# Side-chain requirements of a nanobody interface with a Campylobacter C_GCAxxG_C_C family protein

The target was a Campylobacter protein of the C_GCAxxG_C_C family, possibly a single domain of it, with the sequence: MTEEEARTAFGCGQNCTQIVLNQICGDCLSTEMIKNISTCFEGGMYCGKTCGAVVGAYMAIGLKCKNAKDLKAKFDKKFINEFKSLECKDILGYDLSKKDELKEIINQNLFSKICPKAVKFAVDFLDNQN

The starting binder was a nanobody (VHH), with the sequence: QVQLQESGGGLVQAGGSLRLSCTVSGRSVGDGYMGWFRQAAGKGREFVAAMSWGGDDTYHTDSVKGRFTISKDSAKNTMYLQMNSLKPEDTAVYYCAHGDTGYFYGLVSGYDNWGQGTQVTVSS

Modelled complex:
């Protein structure tokens, strides 16, 4: 999955968790189930906490991998090395739970500029763990 | 349900202006959010501008700041997008949208109701 493909998926109304699950778990979960289970993880659970791409990765690891805890630890280390945090607010540089900071995210279009990179990273990591 | 219809699109030369309108019908918008998105050929919808309906908050993406202005006329149940200093890269289908929640008004996923779109074409 390319960064531009991830951005297009956001532009079709998918969230970070949904995109990761559709790419990795589409063979074992229905599109409707993926949409429903992913909804509440947008925007770090609406409060700038754990990135939705990270949550999607954890779900995929749990569904598809025998050594899920070890792979989760490896994912966390690589993700933090790239994005400096697992948390949406740190990755974006602003806390979306605060009105003035959410205004900056929206006005700078940071969801579109940054979130596709996190999704692509998570999908690429999981594709390489076949 | 909230129903939305855009108007005011068309062909304009670079440097020109257009004003888009989004007429709202059905149930009241209330304290929700209204937004403008645009979709260039072969791309997903991208955020342009948004506003709270019950308040004074307005938001514009960086590429349109200073050129586009979102506004409303509550008596007419109409949202506007005034587009000035138009550039060829502004060419797209423009959609208005409505959502009940203000968290993700910069994202397509934050909106529940969409208009059918109006074409804006900016010639060089």
């Amino acid at each position: 999955m390319t960064e531009e493909e991830a951005r297009t998926a956001f532009g079709c109304g998918q969230n970070c968790t949904q995109i990761v699950l559709n790419q990795i778990c589409g063979d074992c979960l229905s599109t409707e189930m993926i949409k429903n289970i992913s909804t509440c993880f947008e925007g770090g659970m609406y409060c700038g906490k754990t990135c939705g791409a990270v949550v999607g990765a954890y779900m995929a690891i749990g569904l598809k991998c025998k050594n899920a805890k070890d792979l989760k630890a490896k994912f966390d280390k690589k993700f933090i090395n790239e994005f400096k945090s697992l948390e949406c607010k740190d990755i974006l540089g602003y806390d979306l739970s605060k009105k003035d900071e959410l205004k900056e995210i929206i006005n700078q279009n940071l969801f579109s500029k940054i979130c596709p990179k996190a999704v692509k990273f998570a999908v690429d990591f999981l594709d390489n763990q076949n | 349900q909230v129903q939305l219809q855009e108007s005011g699109g068309g062909l304009v030369q670079a440097g020109g202006s257009l004003r888009l309108s989004c007429t709202v019908s059905g149930r009241s918008v209330g304290d929700g959010y209204m937004g403008w998105f645009r979709q260039a050929a072969g791309k997903g919808r991208e955020f342009v501008a948004a506003m709270s309906w019950g308040g004074d908050d307005t938001y514009h993406t960086d590429s349109v700041k200073g050129r586009f202005t979102i506004s409303k006329d509550s008596a007419k149940n109409t949202m506007y997008l005034q587009m000035n200093s138009l550039k060829p890269e502004d060419t797209a289908v423009y959609y208005c949208a409505h959502g009940d929640t203000g968290y993700f008004y910069g994202l397509v996923s934050g909106y529940d109701n969409w208009g059918q779109g109006t074409q804006v074409t900016v010639s060089s």

Residues are numbered sequentially along each chain, without an antibody numbering scheme. Nothing was measured in the laboratory: every structure and every effect on binding was predicted by a model.

The site comprised helical target residues around G11 and between K99 and K113, together with loop residues such as G13, E42, G43, Y46 and L96. The binder approached it through CDR2, CDR3 and framework residues R45, F47, H60 and D62. Each trial mutated the running best, which was initially the starting design.

## 1. Y59K/F104K

In this model, Y59K/F104K appeared to leave the binder far worse at binding the target. Y59 in CDR2 had rested against target K103 and I106, while F104 in CDR3 had lain among target E42, G43, Y46, L96 and F111. The variant could not be placed reliably on the target. Exchanging aromatic rings for flexible cations plausibly sacrificed nonpolar contact, although the two effects could not be separated.

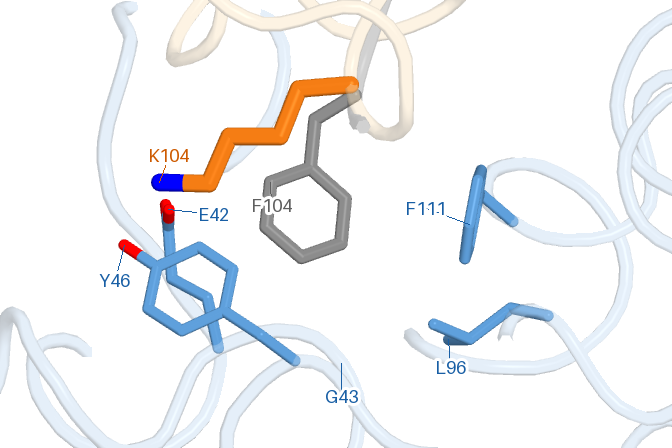
F104K overlaid on the earlier design's pose near target E42, G43, Y46, L96 and F111, with the old side chain gray, the new one orange and target residues blue. Here and below, any dashes link polar atoms that lie close in one sampled model; the discussion ignores those that don't recur across predictions.

## 2. D57Y/Y103L

Carrying D57Y/Y103L, the binder was predicted to bind far worse than the running best. D57 in CDR2 had formed a salt bridge with target K99, and Y103 in CDR3 had touched target Y46. No dependable binding orientation emerged. Tyrosine cannot supply aspartate's charge, nor leucine an aromatic face, so either mutation could have been responsible.

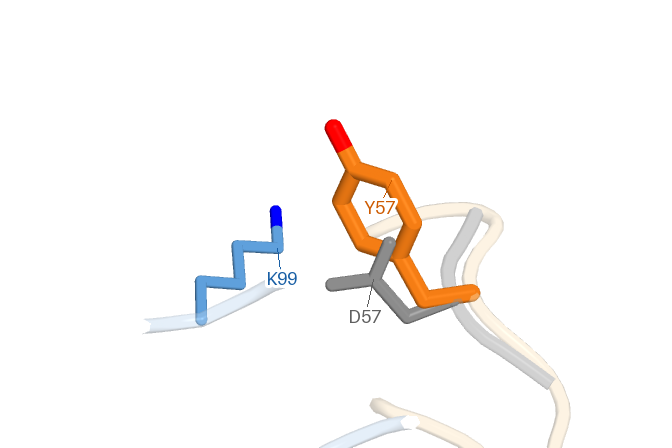
D57Y overlaid on the earlier design's pose, with target K99.

## 3. L107Y/S109E

When L107Y/S109E was tried, modelled binding dropped sharply. In CDR3, L107 had contacted target F111 and S109 had hydrogen-bonded to target E42. The variant's position on the target was uncertain. Glutamate may have been repelled by E42, and tyrosine may have fitted the leucine's space poorly.

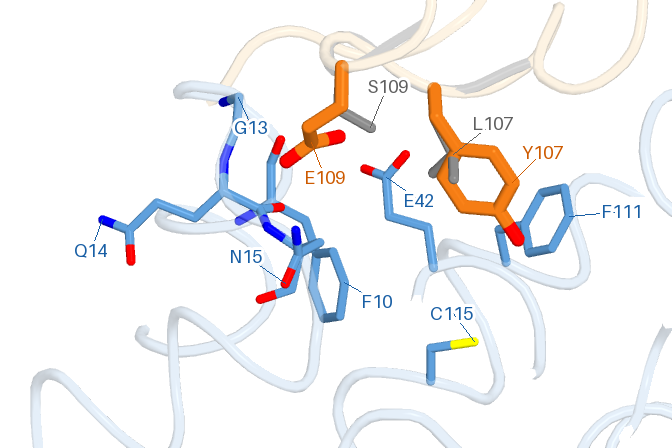
L107Y/S109E overlaid on the earlier design's pose, with target residues including G13, E42 and F111.

## 4. D57Y/S109G

D57Y/S109G was a probable impairment of binding, and a large one. It removed both the carboxylate that paired with target K99 and the hydroxyl facing target E42, and again no trustworthy complex was obtained. D57Y had now appeared in two unfavorable pairs, which cast suspicion on it without isolating its effect.

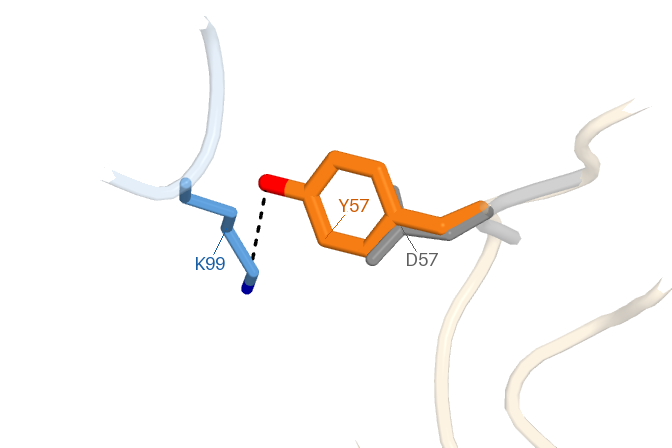
D57Y, shown with target K99.

## 5. Y33A

Against the target, the Y33A form was predicted to perform better than the running best, and it was carried forward. Neither tyrosine nor alanine at this CDR1 position made lasting contact with the target, so the contacts did not explain the gain. Removing the ring may have given neighboring binder loops room to settle.

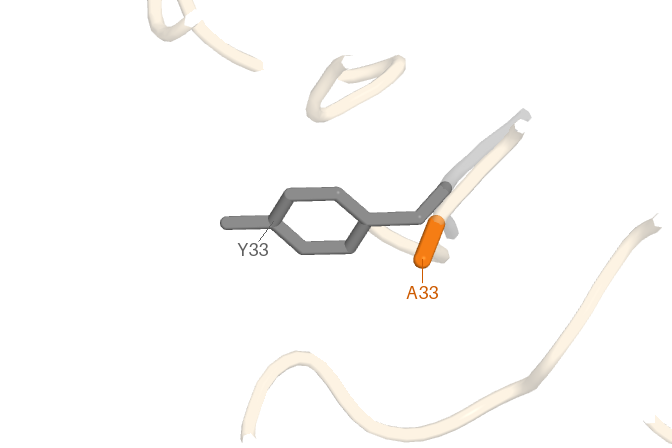
Y33A, with no target residue near enough to be drawn.

## 6. Y59L/Y103G

With Y59L/Y103G, the binder appeared far worse at binding in the model, and the Y33A design remained the running best. Leucine at 59 preserved the contacts with target K103 and I106. Glycine at 103 gave up target Y46, and binder F104 also lost touch with target E42, G43 and Y46. This suggested that Y103 helped position its neighbor, though a cost from Y59L could not be excluded.

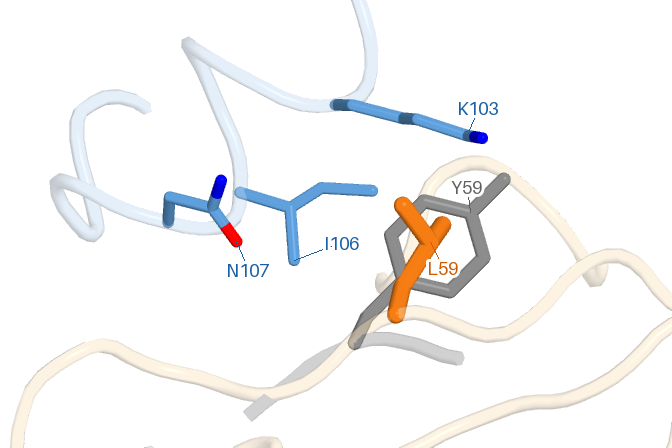
Y59L, shown with target K103, I106 and N107.

## 7. T58D/T101N

The binder carrying T58D/T101N was expected to bind better, and it became the running best. In CDR2, T58 had only grazed target K103 and N107, and D58 grazed K103 alone. CDR3 position 101 made no persistent target contact before or after. A negative charge near target lysines may have helped, but no new salt bridge appeared, and the contacts left the gain unexplained.

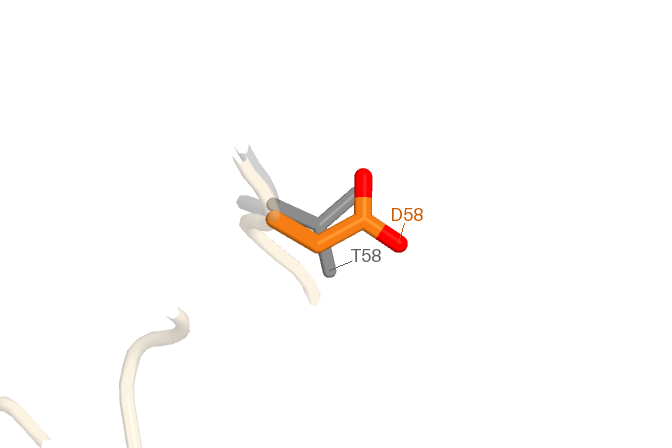
T58D, with no target residue within drawing range.

## 8. G106A/V108A

On trying G106A/V108A, predicted binding rose, and both CDR3 mutations were retained. G106 had scarcely reached target I106, whereas A106 rested against it. V108 had touched target G11 and G13, and A108 kept only G11.

Binder F104 additionally reached target L102, binder L107 reached target E42, and binder S109 reached target G13, although framework R45 lost its backbone-to-backbone hydrogen bond with target G11. Adding a methyl group at one position and trimming bulk at the other may have seated the loop more closely, but neither mutation was tested alone.

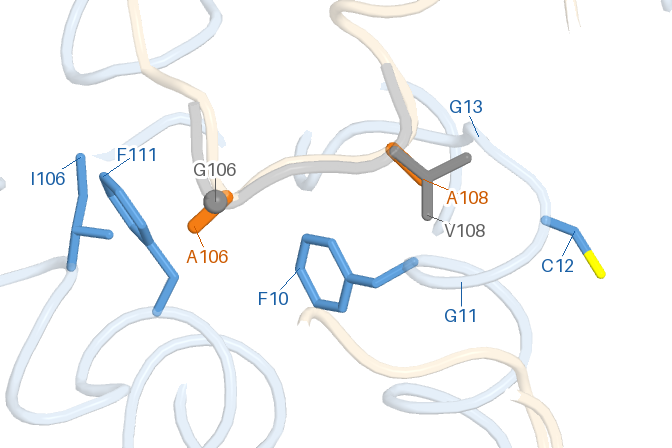
G106A/V108A, shown with target residues including G11, G13, I106 and F111.

## 9. L107Y

L107Y alone probably impaired binding and was not kept. Tyrosine touched target E42 and F111, just as leucine had, so the contacts offered no explanation. A rigid ring may have fitted less well than a branched aliphatic chain. The decline suggested that L107Y had contributed to the result of trial 3, although the surrounding design had since changed.

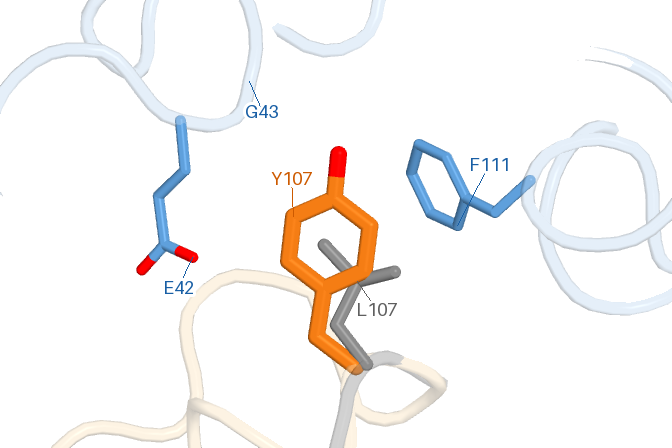
L107Y, shown with target E42, G43 and F111.

## 10. Y59T/Y105L

The Y59T/Y105L form performed far worse than the running best in the prediction. Threonine at 59 kept target I106 but no longer reached target K103, while leucine at CDR3 position 105 lost the tyrosine's contact with target I106. The backbone hydrogen bond from binder H60 to target N107 disappeared, as did the contact of binder L107 with target E42. The smaller side chains apparently covered this helix less well, though their shares of the loss were unknown.

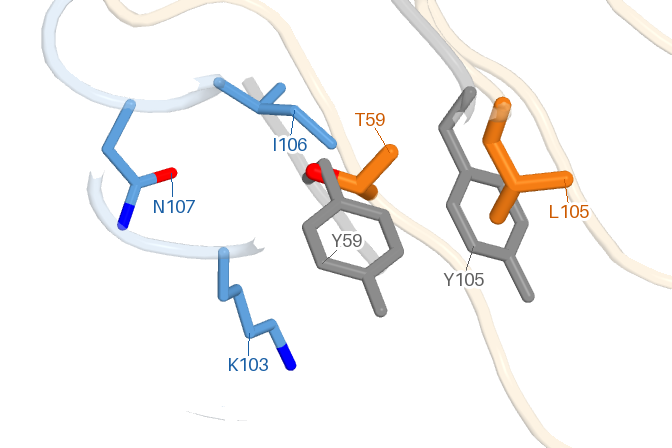
Y59T/Y105L, shown with target K103, I106 and N107.

## 11. F104Q/S109R

In this model, F104Q/S109R appeared to weaken binding greatly. Glutamine at 104 retained none of the phenylalanine's target contacts. Arginine at 109 replaced serine's hydrogen bond to target E42 with a salt bridge, kept target G13 and reached target N15. Binder Y103 gained a hydrogen bond to that same glutamate, while binder L107 lost contact with it. The new polar interactions seemingly could not offset the lost aromatic contact, but arginine may have carried its own cost.

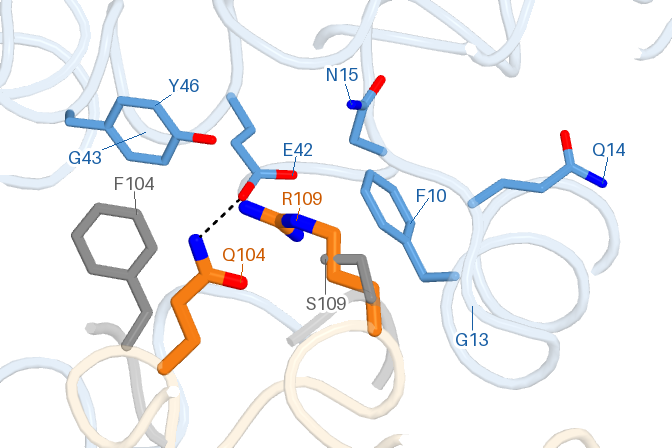
F104Q/S109R, shown with target residues including G13, N15, E42, G43 and Y46.

## 12. A108Q

Carrying A108Q, the binder was computed to bind far worse than the running best. Alanine had touched only target G11. Glutamine hydrogen-bonded to the backbone of that residue and also reached target C12 and G13, but binder S109 lost its contact with G13. The extra contacts brought no predicted benefit, perhaps because a long polar side chain crowded a place where the loop approached the target backbone.

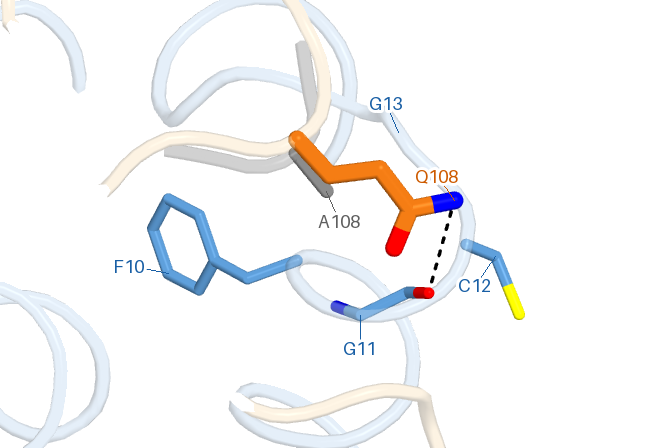
A108Q, shown with target F10, G11, C12 and G13.

## 13. F104I

When F104I was tried, binding dropped according to the model. Isoleucine kept target Y46 and F111 but lost target E42, G43, L96 and L102. Hydrophobicity alone therefore seemed insufficient, as the shorter, branched side chain could not span the surface covered by the ring.

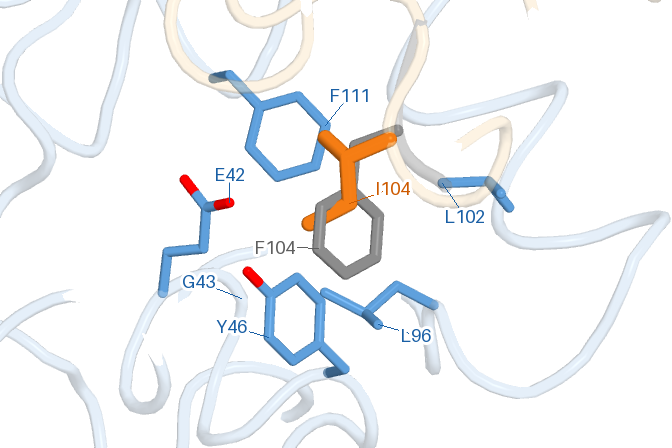
F104I, shown with target E42, G43, Y46, L96, L102 and F111.

## 14. F104G

F104G was likewise a probable impairment of binding. Glycine made no stable target contact, and binder L107 lost target E42, again suggesting that the ring supported the interface. The contacts did not explain why the decline resembled that with isoleucine. It was milder than in trials 1 and 11, where the polar replacement, its partner mutation or both may have added to the cost.

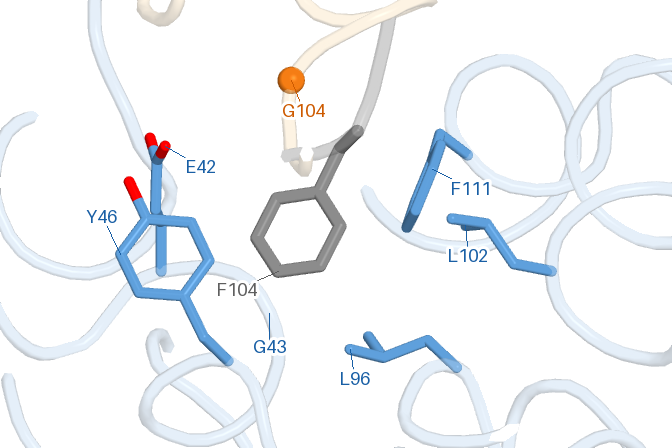
F104G, shown with target E42, G43, Y46, L96, L102 and F111.

## 15. L107T

Against the target, the L107T form was predicted to perform far worse than the running best. Threonine kept target F111 but lost target E42. Binder F104 lost target L102, and in the framework, H60 lost its hydrogen bond to target N107 and D62 its salt bridge with target K113. These scattered losses suggested that the smaller, more polar residue altered how the whole binder sat.

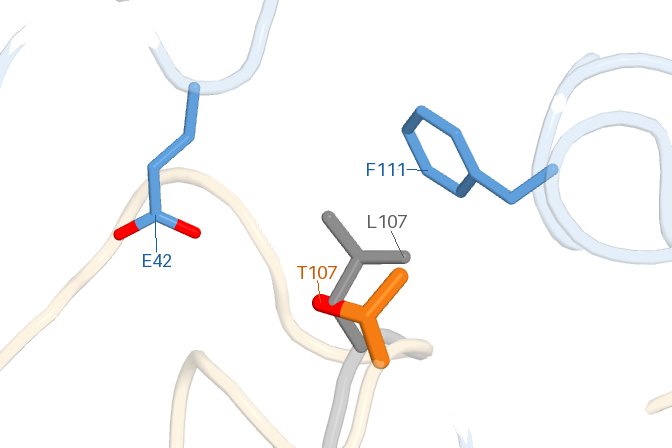
L107T, shown with target E42 and F111.

## 16. L107F

In this model, L107F appeared to leave the binder far worse at binding. Phenylalanine retained target F111 but not E42. Binder D58 gained a backbone hydrogen bond to target K103, yet binder Y103 lost target Y46, and binder F104 lost target L102 and F111. The new ring may have displaced the binder's neighboring aromatic residues, although why tyrosine had been less disruptive remained unclear.

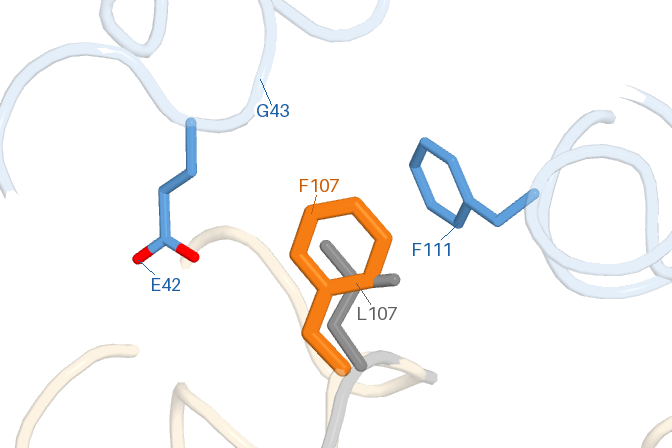
L107F, shown with target E42, G43 and F111.

## The final design and the target's preferences

The best design overall was that of trial 8, which carried Y33A/T58D/T101N/G106A/V108A and was predicted to bind far better than the starting nanobody, with a confidently modelled interface.

Its sequence was: QVQLQESGGGLVQAGGSLRLSCTVSGRSVGDGAMGWFRQAAGKGREFVAAMSWGGDDDYHTDSVKGRFTISKDSAKNTMYLQMNSLKPEDTAVYYCAHGDNGYFYALASGYDNWGQGTQVTVSS

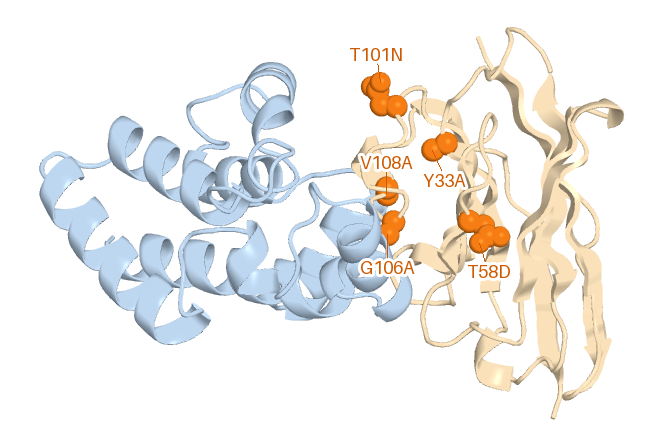
The final complex, with the target pale blue, the binder pale orange and side chains that differ from the start as orange spheres.

The predictions favored a CDR3 that matched the target's shape. Binder position 104 was best served by phenylalanine, spanning the patch around target Y46, L96, L102 and F111. Position 107 favored leucine beside target F111 and E42, over both aromatic rings and threonine. Alanines at 106 and 108, introduced together, suited the close approaches to target I106 and G11.

Evidence from paired mutations more tentatively favored keeping the binder's tyrosines at 59, 103 and 105, aspartate at 57 opposite target K99, and serine at 109 beside target E42. Framework R45, F47, H60 and D62 also contributed contacts but were never varied. Predicted gains also came at the margins, from alanine at 33 and from aspartate at 58 together with asparagine at 101.

The predictions argued against removing the interface's aromatic rings, substituting a ring for the leucine at 107, or placing a long polar side chain at 108, even where a mutation added a hydrogen bond.